# Mutating an antibody against an Enterococcus hirae SelB domain

The target was a SelB C-terminal domain-containing protein from Enterococcus hirae, and the stretch used here may be just one domain of it.

Target sequence: MEALDATSAVFLTHEYVLSGKIYQQAIQQIQTYIKKNKKMTLADFRDMTNSSRKASMLILESIDKLGITKRVENYRILGKQEGD

The site centred on the strands and loops from Thr7 to Ser19, bordered by helical residues including Lys21, Ile22 and Ala55 and by the Asn50 to Ser52 loop. The binder was an antibody Fv, numbered here sequentially along each chain.

Starting antibody: VH: QVQLQESGPGLVKPSETLSLTCTVSGGSISSDKYIWGWIRQPPGKGLEWIGSIYDGRSTLYNPSLKSRVTISVDTSKNQFSLKMNSMTAADTAVYYCARLDLGAVSGDPAILLLGWRYWGQGTLVTVSS VL: QSALTQPPSVSGAPGQRVAISCTGSSANVEISNYVHWYQQLPRTAPKLLIYGNNKRPSGVPDRFSGSQSGTSASLVITGLQPEDEADYFCQSVDSSLQQFVFGTGTKVTVL

Computed backbone of the complex, before any changes:
Amino acid sequence: MEALDATSAVFLTHEYVLSGKIYQQAIQQIQTYIKKNKKMTLADFRDMTNSSRKASMLILESIDKLGITKRVENYRILGKQEGD
Amino acid sequence: QVQLQESGPGLVKPSETLSLTCTVSGGSISSDKYIWGWIRQPPGKGLEWIGSIYDGRSTLYNPSLKSRVTISVDTSKNQFSLKMNSMTAADTAVYYCARLDLGAVSGDPAILLLGWRYWGQGTLVTVSS
Amino acid sequence: QSALTQPPSVSGAPGQRVAISCTGSSANVEISNYVHWYQQLPRTAPKLLIYGNNKRPSGVPDRFSGSQSGTSASLVITGLQPEDEADYFCQSVDSSLQQFVFGTGTKVTVL
Repeated sequence: MEALDATSAVFLTHEYVLSGKIYQQAIQQIQTYIKKNKKMTLADFRDMTNSSRKASMLILESIDKLGITKRVENYRILGKQEGD
Repeated sequence: QVQLQESGPGLVKPSETLSLTCTVSGGSISSDKYIWGWIRQPPGKGLEWIGSIYDGRSTLYNPSLKSRVTISVDTSKNQFSLKMNSMTAADTAVYYCARLDLGAVSGDPAILLLGWRYWGQGTLVTVSS
Repeated sequence: QSALTQPPSVSGAPGQRVAISCTGSSANVEISNYVHWYQQLPRTAPKLLIYGNNKRPSGVPDRFSGSQSGTSASLVITGLQPEDEADYFCQSVDSSLQQFVFGTGTKVTVL
């Protein structure tokens, strides 16, 4: 799949990086999950990815900043991206 | 022992494309343990990161240069390359290739940045008519 | 601005202590929370001196140390030697702009 070759490494914070492939896979999994289940908790995402709480929070916060998800108290829903 | 060596022309005319290659020995460019990058330094000035490549395919570029920079890999030669279009006198600098080390965090896909540990010797590129 | 600011120069006599600060801009003070430090001797490539705020690679003397406090990172050289006369750069990542960022550089002069 040639689209994955264009994905950069993604800086989650000043000290942590994640491969672009894993980042895009996480976005796709989140979108699929929320479309089916309407919302996703941190626990849901951790089960989905088998990641530590810290890593999961860093990934989700990064994805929230893109507007793909929106945090509502203790769960997330799909966000509206600008330019839709 | 990891060694990096820049090669390419030392003189480029204004508006032309700079093409540099970094040859790596002692490690694979396709390894997910390292980020490989280009960093430049105008004479008497500071360091500027140009761009990098991760795992042989994932590129990231300095936003101020992104429109005219391409980094590519030749895994068969264990080399990565820099192309920079539309060179001007402001692009005169020493160009370094370098390796940034990554550290695993136990049980996590997120990876620590451990700094640019290995550097080539640098090659001066002068942009002059 | 996402620049990392360092003093342009510091100086000290042999045997003394010098410190170099590395501070993010008012718009991004957190960029200095996790830094690496490089030594660049005249006409040479930079050499990694400190990574992850305070860790030394093998072969770097323990008179070089790094720390982070508040909104500033610091490189300290104790027991200053003539061979420490060099340029020193901090470096971090701006995660908002997705770029590596080097500090403005500090020239250390040994008197």

Every structure and binding outcome below was computed, and none was measured. A script chose the mutations, and each mutant was compared with the parent, meaning the best design up to that point.

## CDR-H3 and the target's helix

Heavy-chain p.Ala110Gly was predicted to be harmful. The alanine had rested against the target's Ala55, and with glycine the complex could not be modelled reliably. Losing the methyl group may have removed a small hydrophobic contact while loosening the loop.

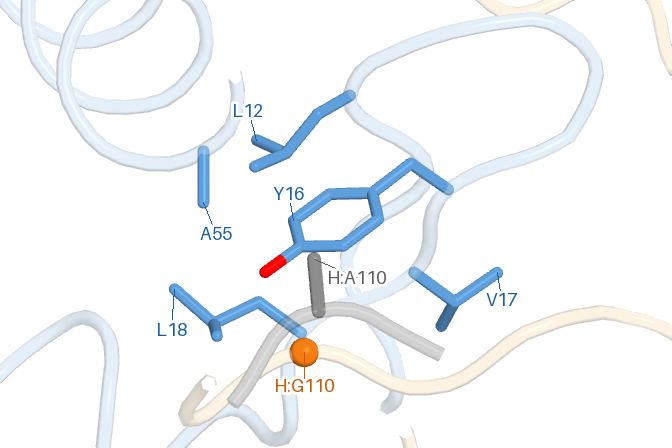
Heavy-chain p.Ala110Gly near the target's Tyr16, Leu18 and Ala55, with the old side chain in gray, the new in orange and target residues in blue. These views use one predicted model apiece and draw its polar contacts as dashes; the text goes by what most predictions agree on, which may be fewer bonds.

Computed binding went down with heavy-chain p.Asp108Ile. The aspartate had hydrogen-bonded to both the side chain and the backbone of the target's Ser52, and touched Ala55. The mutant's placement was uncertain, but an isoleucine side chain cannot accept hydrogen bonds, a likely reason for the drop.

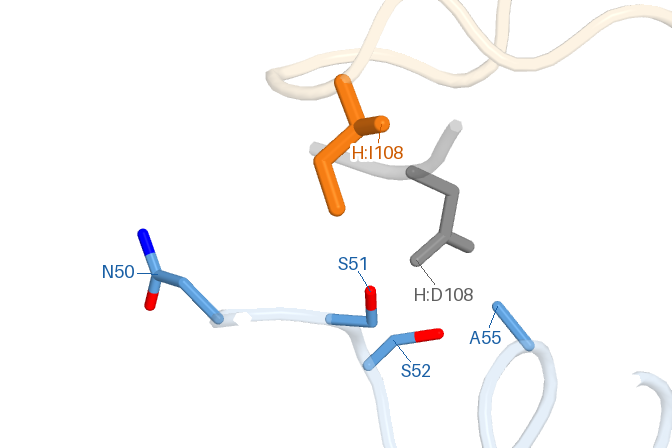
Heavy-chain p.Asp108Ile, overlaid on the parent's pose, beside the target's Ser52 and Ala55.

Heavy-chain p.Ser58Asn and p.Ala110Trp, combined with light-chain p.Tyr34Lys, underperformed in silico. In that order, the original residues had hydrogen-bonded to the target's Thr7 backbone, met Ala55, and lain against His14 and Glu15. Tryptophan may have been too bulky, but three mutations and no dependable structure left the cause open.

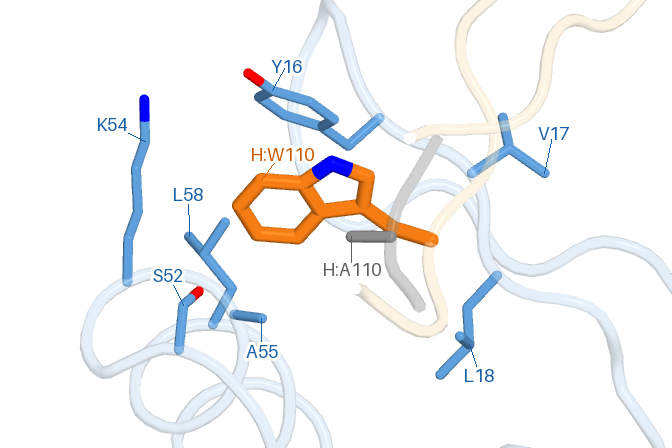
Heavy-chain p.Ala110Trp among the target's Tyr16, Leu18, Lys54 and Ala55.

## The light chain around the target's Phe11 and His14

Light-chain p.Val93Leu was expected to hurt. Valine had nestled against the target's Phe11 and His14, with its backbone hydrogen-bonded to the histidine. Leucine yielded no trustworthy pose. Since both are hydrophobic, the problem was probably one of size or shape.

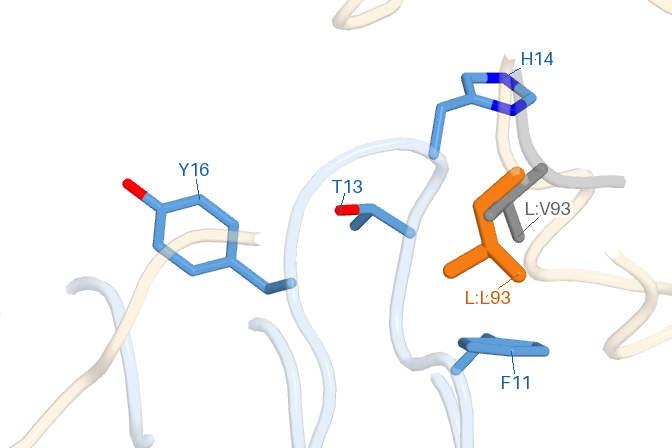
Light-chain p.Val93Leu, overlaid on the parent's pose, near the target's Phe11 and His14.

A mutant carrying light-chain p.Glu30Tyr, p.Ser95Tyr and p.Gln99Leu came out behind in the prediction. The glutamate's backbone had hydrogen-bonded to the target's His14, the serine had sat against Phe11 and Thr13, and the glutamine had grazed Phe11. Two new rings might have crowded this area, though the model was too uncertain to show it.

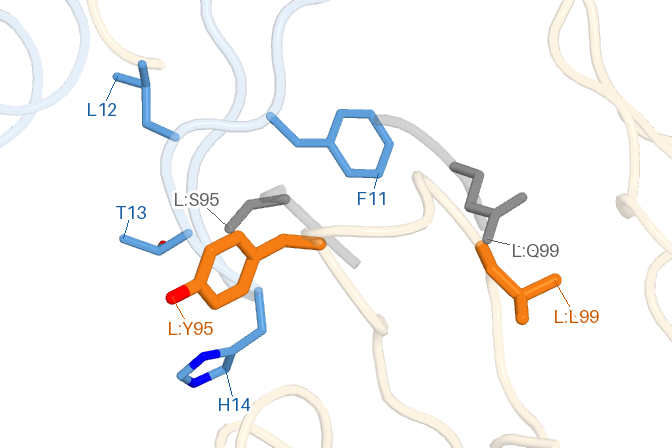
Light-chain p.Ser95Tyr and p.Gln99Leu beside the target's Phe11 to His14.

Light-chain p.Ser96Lys was predicted to be harmless, with no clear gain either. Neither residue kept a lasting contact with the target, so the added charge presumably had little to act on. The parent kept its serine.

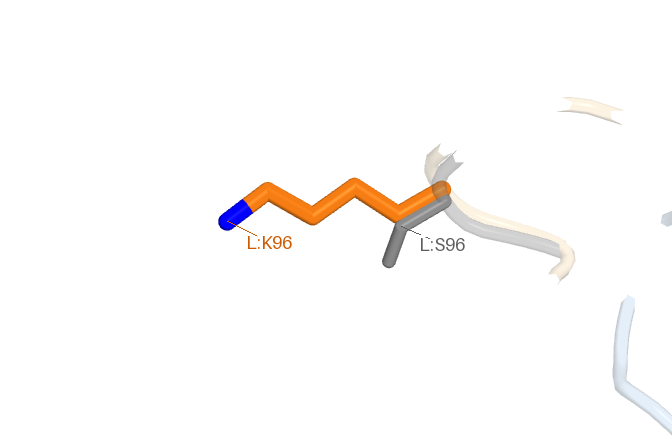
Light-chain p.Ser96Lys, with no target residue near enough to draw.

Computed binding fell when heavy-chain p.Leu60Glu joined light-chain p.Ile31Asn and p.Gln98Leu. The leucine and glutamine had both contacted the target's Phe11, the glutamine also bonding to its backbone and touching Val10, while the isoleucine had brushed His14. No reliable complex emerged. A charge beside the ring or the lost hydrogen bond could each have contributed.

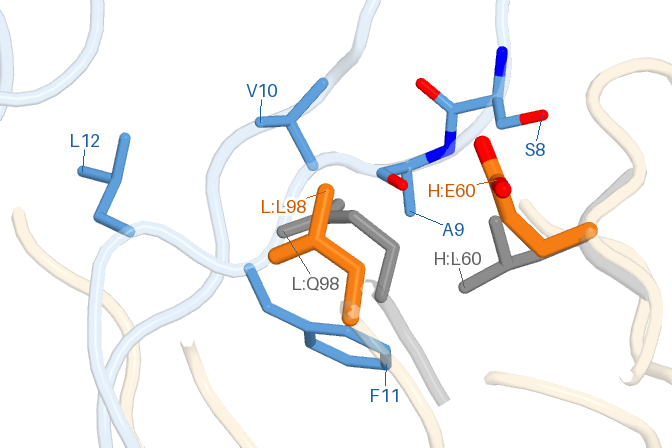
Light-chain p.Gln98Leu and heavy-chain p.Leu60Glu, overlaid on the parent's pose, along the target's Ser8 to Leu12.

## CDR-H3 along the target's strand

Heavy-chain p.Ile111Ser outperformed the starting design in silico and became the parent. Both residues made the same backbone-to-backbone hydrogen bond with the target's Val17, and heavy-chain Leu102 now leaned on that valine too. Removing isoleucine's beta-branched side chain may have let the loop settle more comfortably.

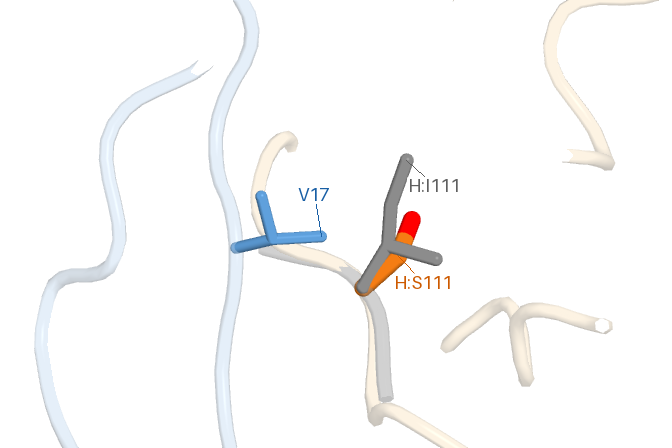
Heavy-chain p.Ile111Ser next to the target's Val17.

With heavy-chain p.Ser111Tyr, computed binding hardly moved, and serine stayed. The backbone bond to the target's Val17 persisted, and heavy-chain Ser58 gained a contact with the target's Thr7. That such a large ring was tolerated suggested that small size alone did not explain serine's advantage over isoleucine.

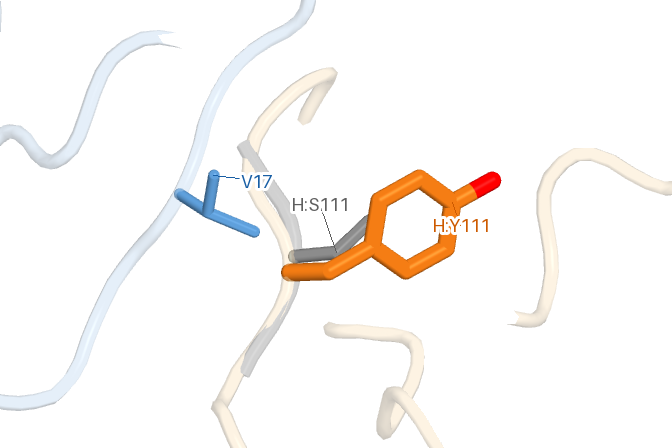
Heavy-chain p.Ser111Tyr next to the target's Val17.

Heavy-chain p.Leu112Trp and p.Leu113Tyr, together with light-chain p.Tyr34Ser, were predicted to be very harmful. The leucines had covered the target's Phe11, Glu15, Tyr16 and Val17, the second pairing its backbone with Glu15, and the tyrosine had flanked His14 and Glu15. The mutant could not be placed with confidence, perhaps because so much close packing changed at once.

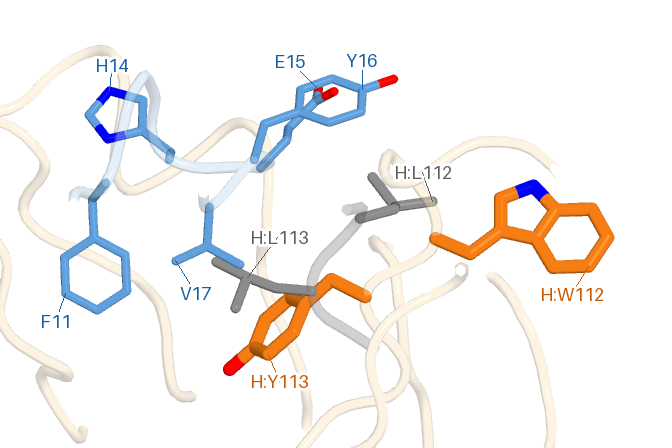
Heavy-chain p.Leu112Trp and p.Leu113Tyr, overlaid on the parent's pose, by the target's Phe11 and His14 to Val17.

The combination of heavy-chain p.Pro109Asp and p.Leu112Val with light-chain p.Val93Pro came out far behind in the prediction. The original proline had fitted against the target's Leu18 and Ile22, the leucine against Glu15 and Tyr16, and the valine against Phe11 and His14. Aspartate would suit that first, greasy patch poorly, but no mutation was isolated and the pose was doubtful.

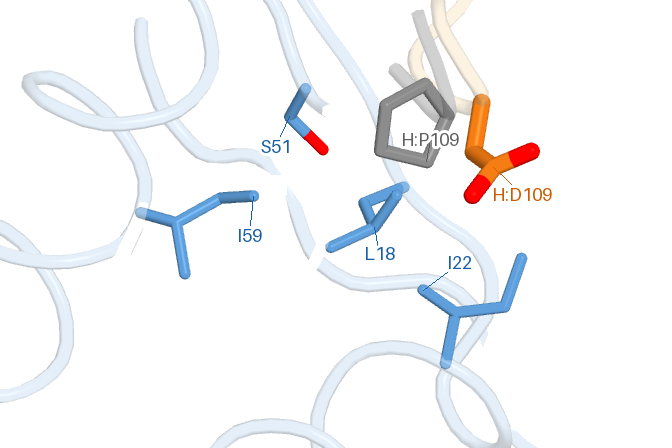
Heavy-chain p.Pro109Asp facing the target's Leu18, Ile22, Ser51 and Ile59.

## CDR-H2 near the target's Lys21

Heavy-chain p.Arg57Glu was expected to help, and it was carried forward. The arginine, close to the target's Lys21 in the starting design, only skimmed Thr7 in this parent. Glutamate lightly touched both, so a friendlier charge near the lysine plausibly contributed.

Its neighbours shifted too. Heavy-chain Tyr54 traded the target's Ala9 for Val17, heavy-chain Ser58 left the target's Ser8 and hydrogen-bonded to the Gly20 backbone, and heavy-chain Thr59 gained a backbone pairing with the target's Ala9.

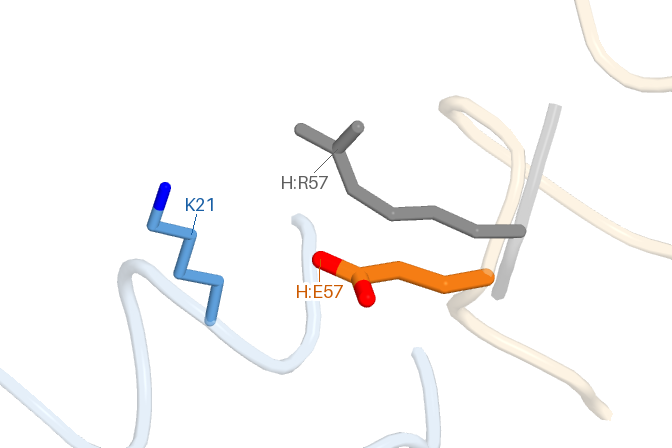
Heavy-chain p.Arg57Glu near the target's Lys21.

## Around the target's Val17 and its neighbours

Computed binding dropped sharply with heavy-chain p.Leu102Asp. Leucine had only brushed the target's Val17 in this parent, and aspartate made no stable contact. Heavy-chain Val105 and Asp108 lost their packing with the target's Tyr16 and Ala55, respectively, although heavy-chain Pro109 gained the target's Ser51. The leucine may have supported the loop's shape in a way a charged residue could not.

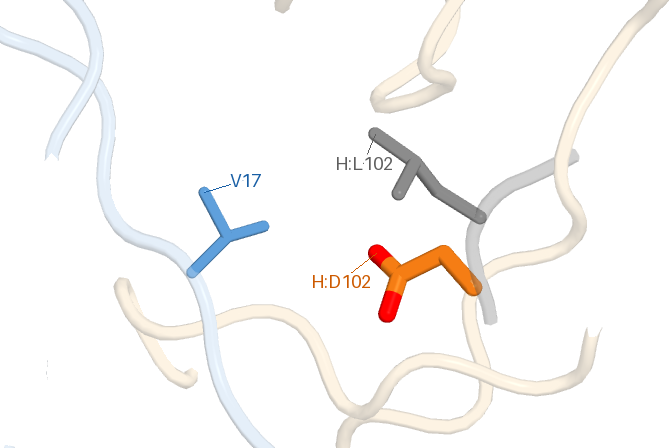
Heavy-chain p.Leu102Asp near the target's Val17.

Heavy-chain p.Ser111Gly made little difference in silico and was not adopted here. Even without a side chain, the residue kept its hydrogen bond to the target's Val17, consistent with a position that works through its backbone.

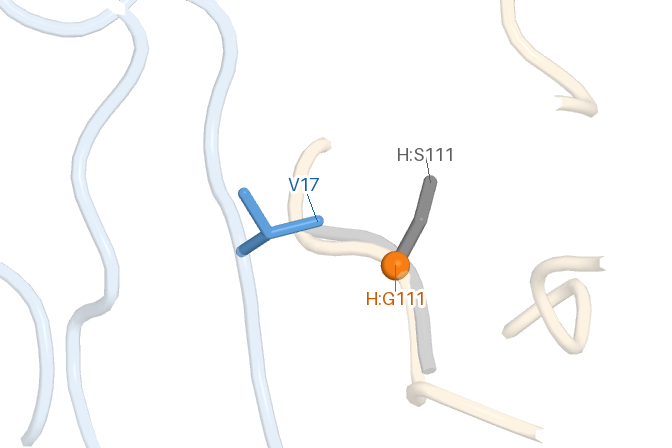
Heavy-chain p.Ser111Gly beside the target's Val17.

Heavy-chain p.Ile35Leu and p.Ser111Gly, plus light-chain p.Ser96Lys, came out ahead in the prediction, and all three entered the parent. The leucine touched the target's Val17 more lightly than isoleucine had, glycine kept the backbone bond, and lysine stayed clear of the target. Heavy-chain Val105 lost the target's Tyr16, and heavy-chain Asp108 lost its bond to the target's Ser52 backbone.

These contacts did not explain the gain. The glycine and lysine had each looked neutral alone, but the leucine was never tried by itself, so the credit belonged to the combination.

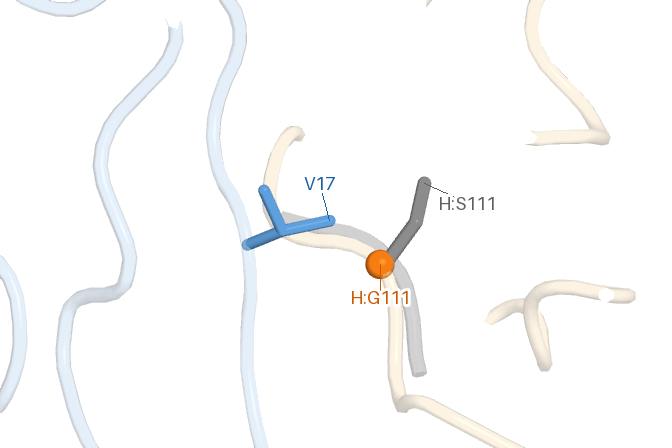
Heavy-chain p.Ser111Gly, one of this mutant's three mutations, beside the target's Val17.

Heavy-chain p.Leu35Asn was expected to hurt badly. Leucine's contact with the target's Val17 had been slight, yet asparagine left the model without a convincing pose. Both isoleucine and leucine had served here, suggesting a need for a hydrophobic side chain, possibly to brace the antibody's own loops.

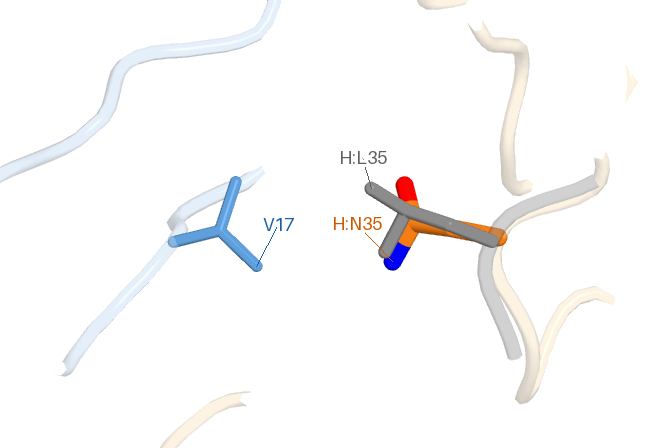
Heavy-chain p.Leu35Asn, overlaid on the parent's pose, near the target's Val17.

A mutant with heavy-chain p.Tyr54Arg, heavy-chain p.Gly111Arg and light-chain p.Tyr34Asn underperformed heavily in silico. The heavy-chain tyrosine had spanned the target's Val17, Leu18 and Ser19, whereas its replacement merely grazed the last two. Heavy-chain Arg111 kept the backbone bond, and the light-chain asparagine still met the target's Glu15 but swapped packing against His14 for a hydrogen bond to its backbone.

Elsewhere, heavy-chain Leu60 lost the target's Ala9, while heavy-chain Ser58, Val105 and Asp108 regained contacts with the target's Thr7, Tyr16 and Ser52. Lost aromatic packing may have outweighed those gains, though the mutations were not separated.

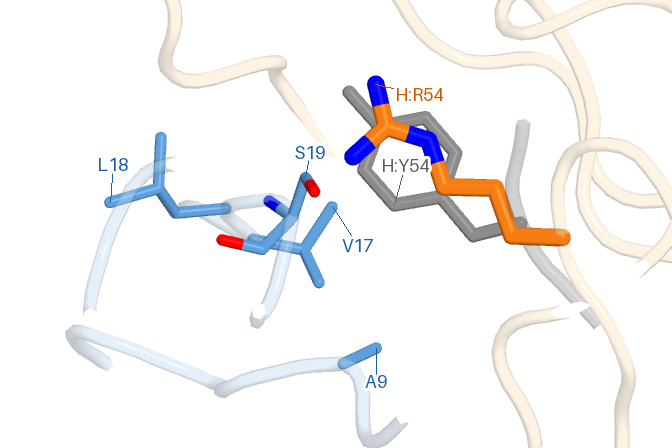
Heavy-chain p.Tyr54Arg by the target's Ala9, Val17, Leu18 and Ser19.

Heavy-chain p.Pro109Gly and p.Leu113Glu with light-chain p.Gln98Lys sent computed binding steeply down. Proline had contacted the target's Leu18, Ile22 and Ser51, leucine had covered Phe11, Glu15 and Val17, and glutamine had held Phe11 through packing and a hydrogen bond. The mutant's pose was unresolved. A floppier loop and an acid placed beside the target's Glu15 were both plausible causes.

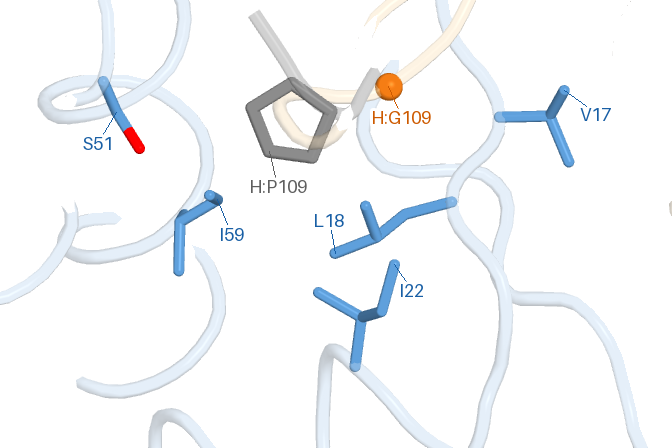
Heavy-chain p.Pro109Gly near the target's Leu18, Ile22 and Ser51.

## The whole interface

The best design carried heavy-chain p.Ile35Leu, p.Arg57Glu and p.Ile111Gly, plus light-chain p.Ser96Lys. It far outperformed the start in silico, although its interface was modelled with only moderate confidence.

Final antibody: VH: QVQLQESGPGLVKPSETLSLTCTVSGGSISSDKYLWGWIRQPPGKGLEWIGSIYDGESTLYNPSLKSRVTISVDTSKNQFSLKMNSMTAADTAVYYCARLDLGAVSGDPAGLLLGWRYWGQGTLVTVSS VL: QSALTQPPSVSGAPGQRVAISCTGSSANVEISNYVHWYQQLPRTAPKLLIYGNNKRPSGVPDRFSGSQSGTSASLVITGLQPEDEADYFCQSVDSKLQQFVFGTGTKVTVL

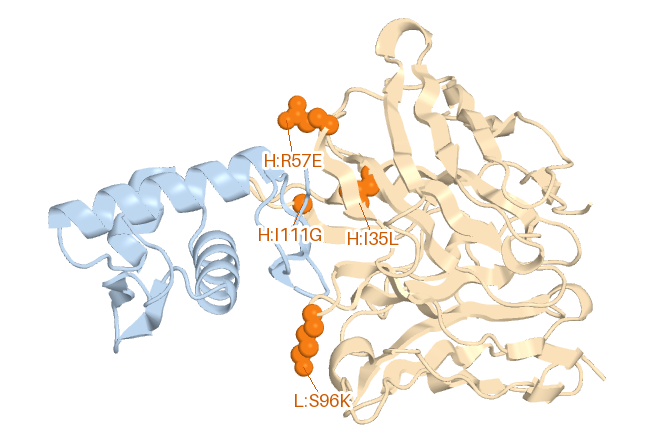
The final complex, with the target in pale blue, the antibody in pale orange and side chains that differ from the start as orange spheres.

The predictions favored backbone pairing with the target, surrounded by well-fitted hydrophobic side chains. Heavy-chain positions 111 and 113 paired with the target's Val17 and Glu15, and heavy-chain Thr59 with its Thr7 and Ala9. Heavy-chain position 111 accepted serine, glycine or tyrosine, with isoleucine less favored.

The target's Phe11 and His14 were enclosed by heavy-chain Leu60 and Leu113 and light-chain Tyr34, Val93, Gln98 and Phe100, and valine was preferred to leucine at light-chain position 93. Heavy-chain Tyr54, Pro109 and Leu112 covered the target's Glu15 to Ser19 and Ile22, though these three were only ever changed in combinations.

On the heavy chain, the predictions also favored aspartate at 108 for the target's Ser52, glutamate over arginine at 57 near its Lys21, alanine over glycine at 110, and aliphatic residues at 35 and 102. They argued against polar or charged replacements at those last two positions, however light the contact looked, and against changing several closely packed residues at once.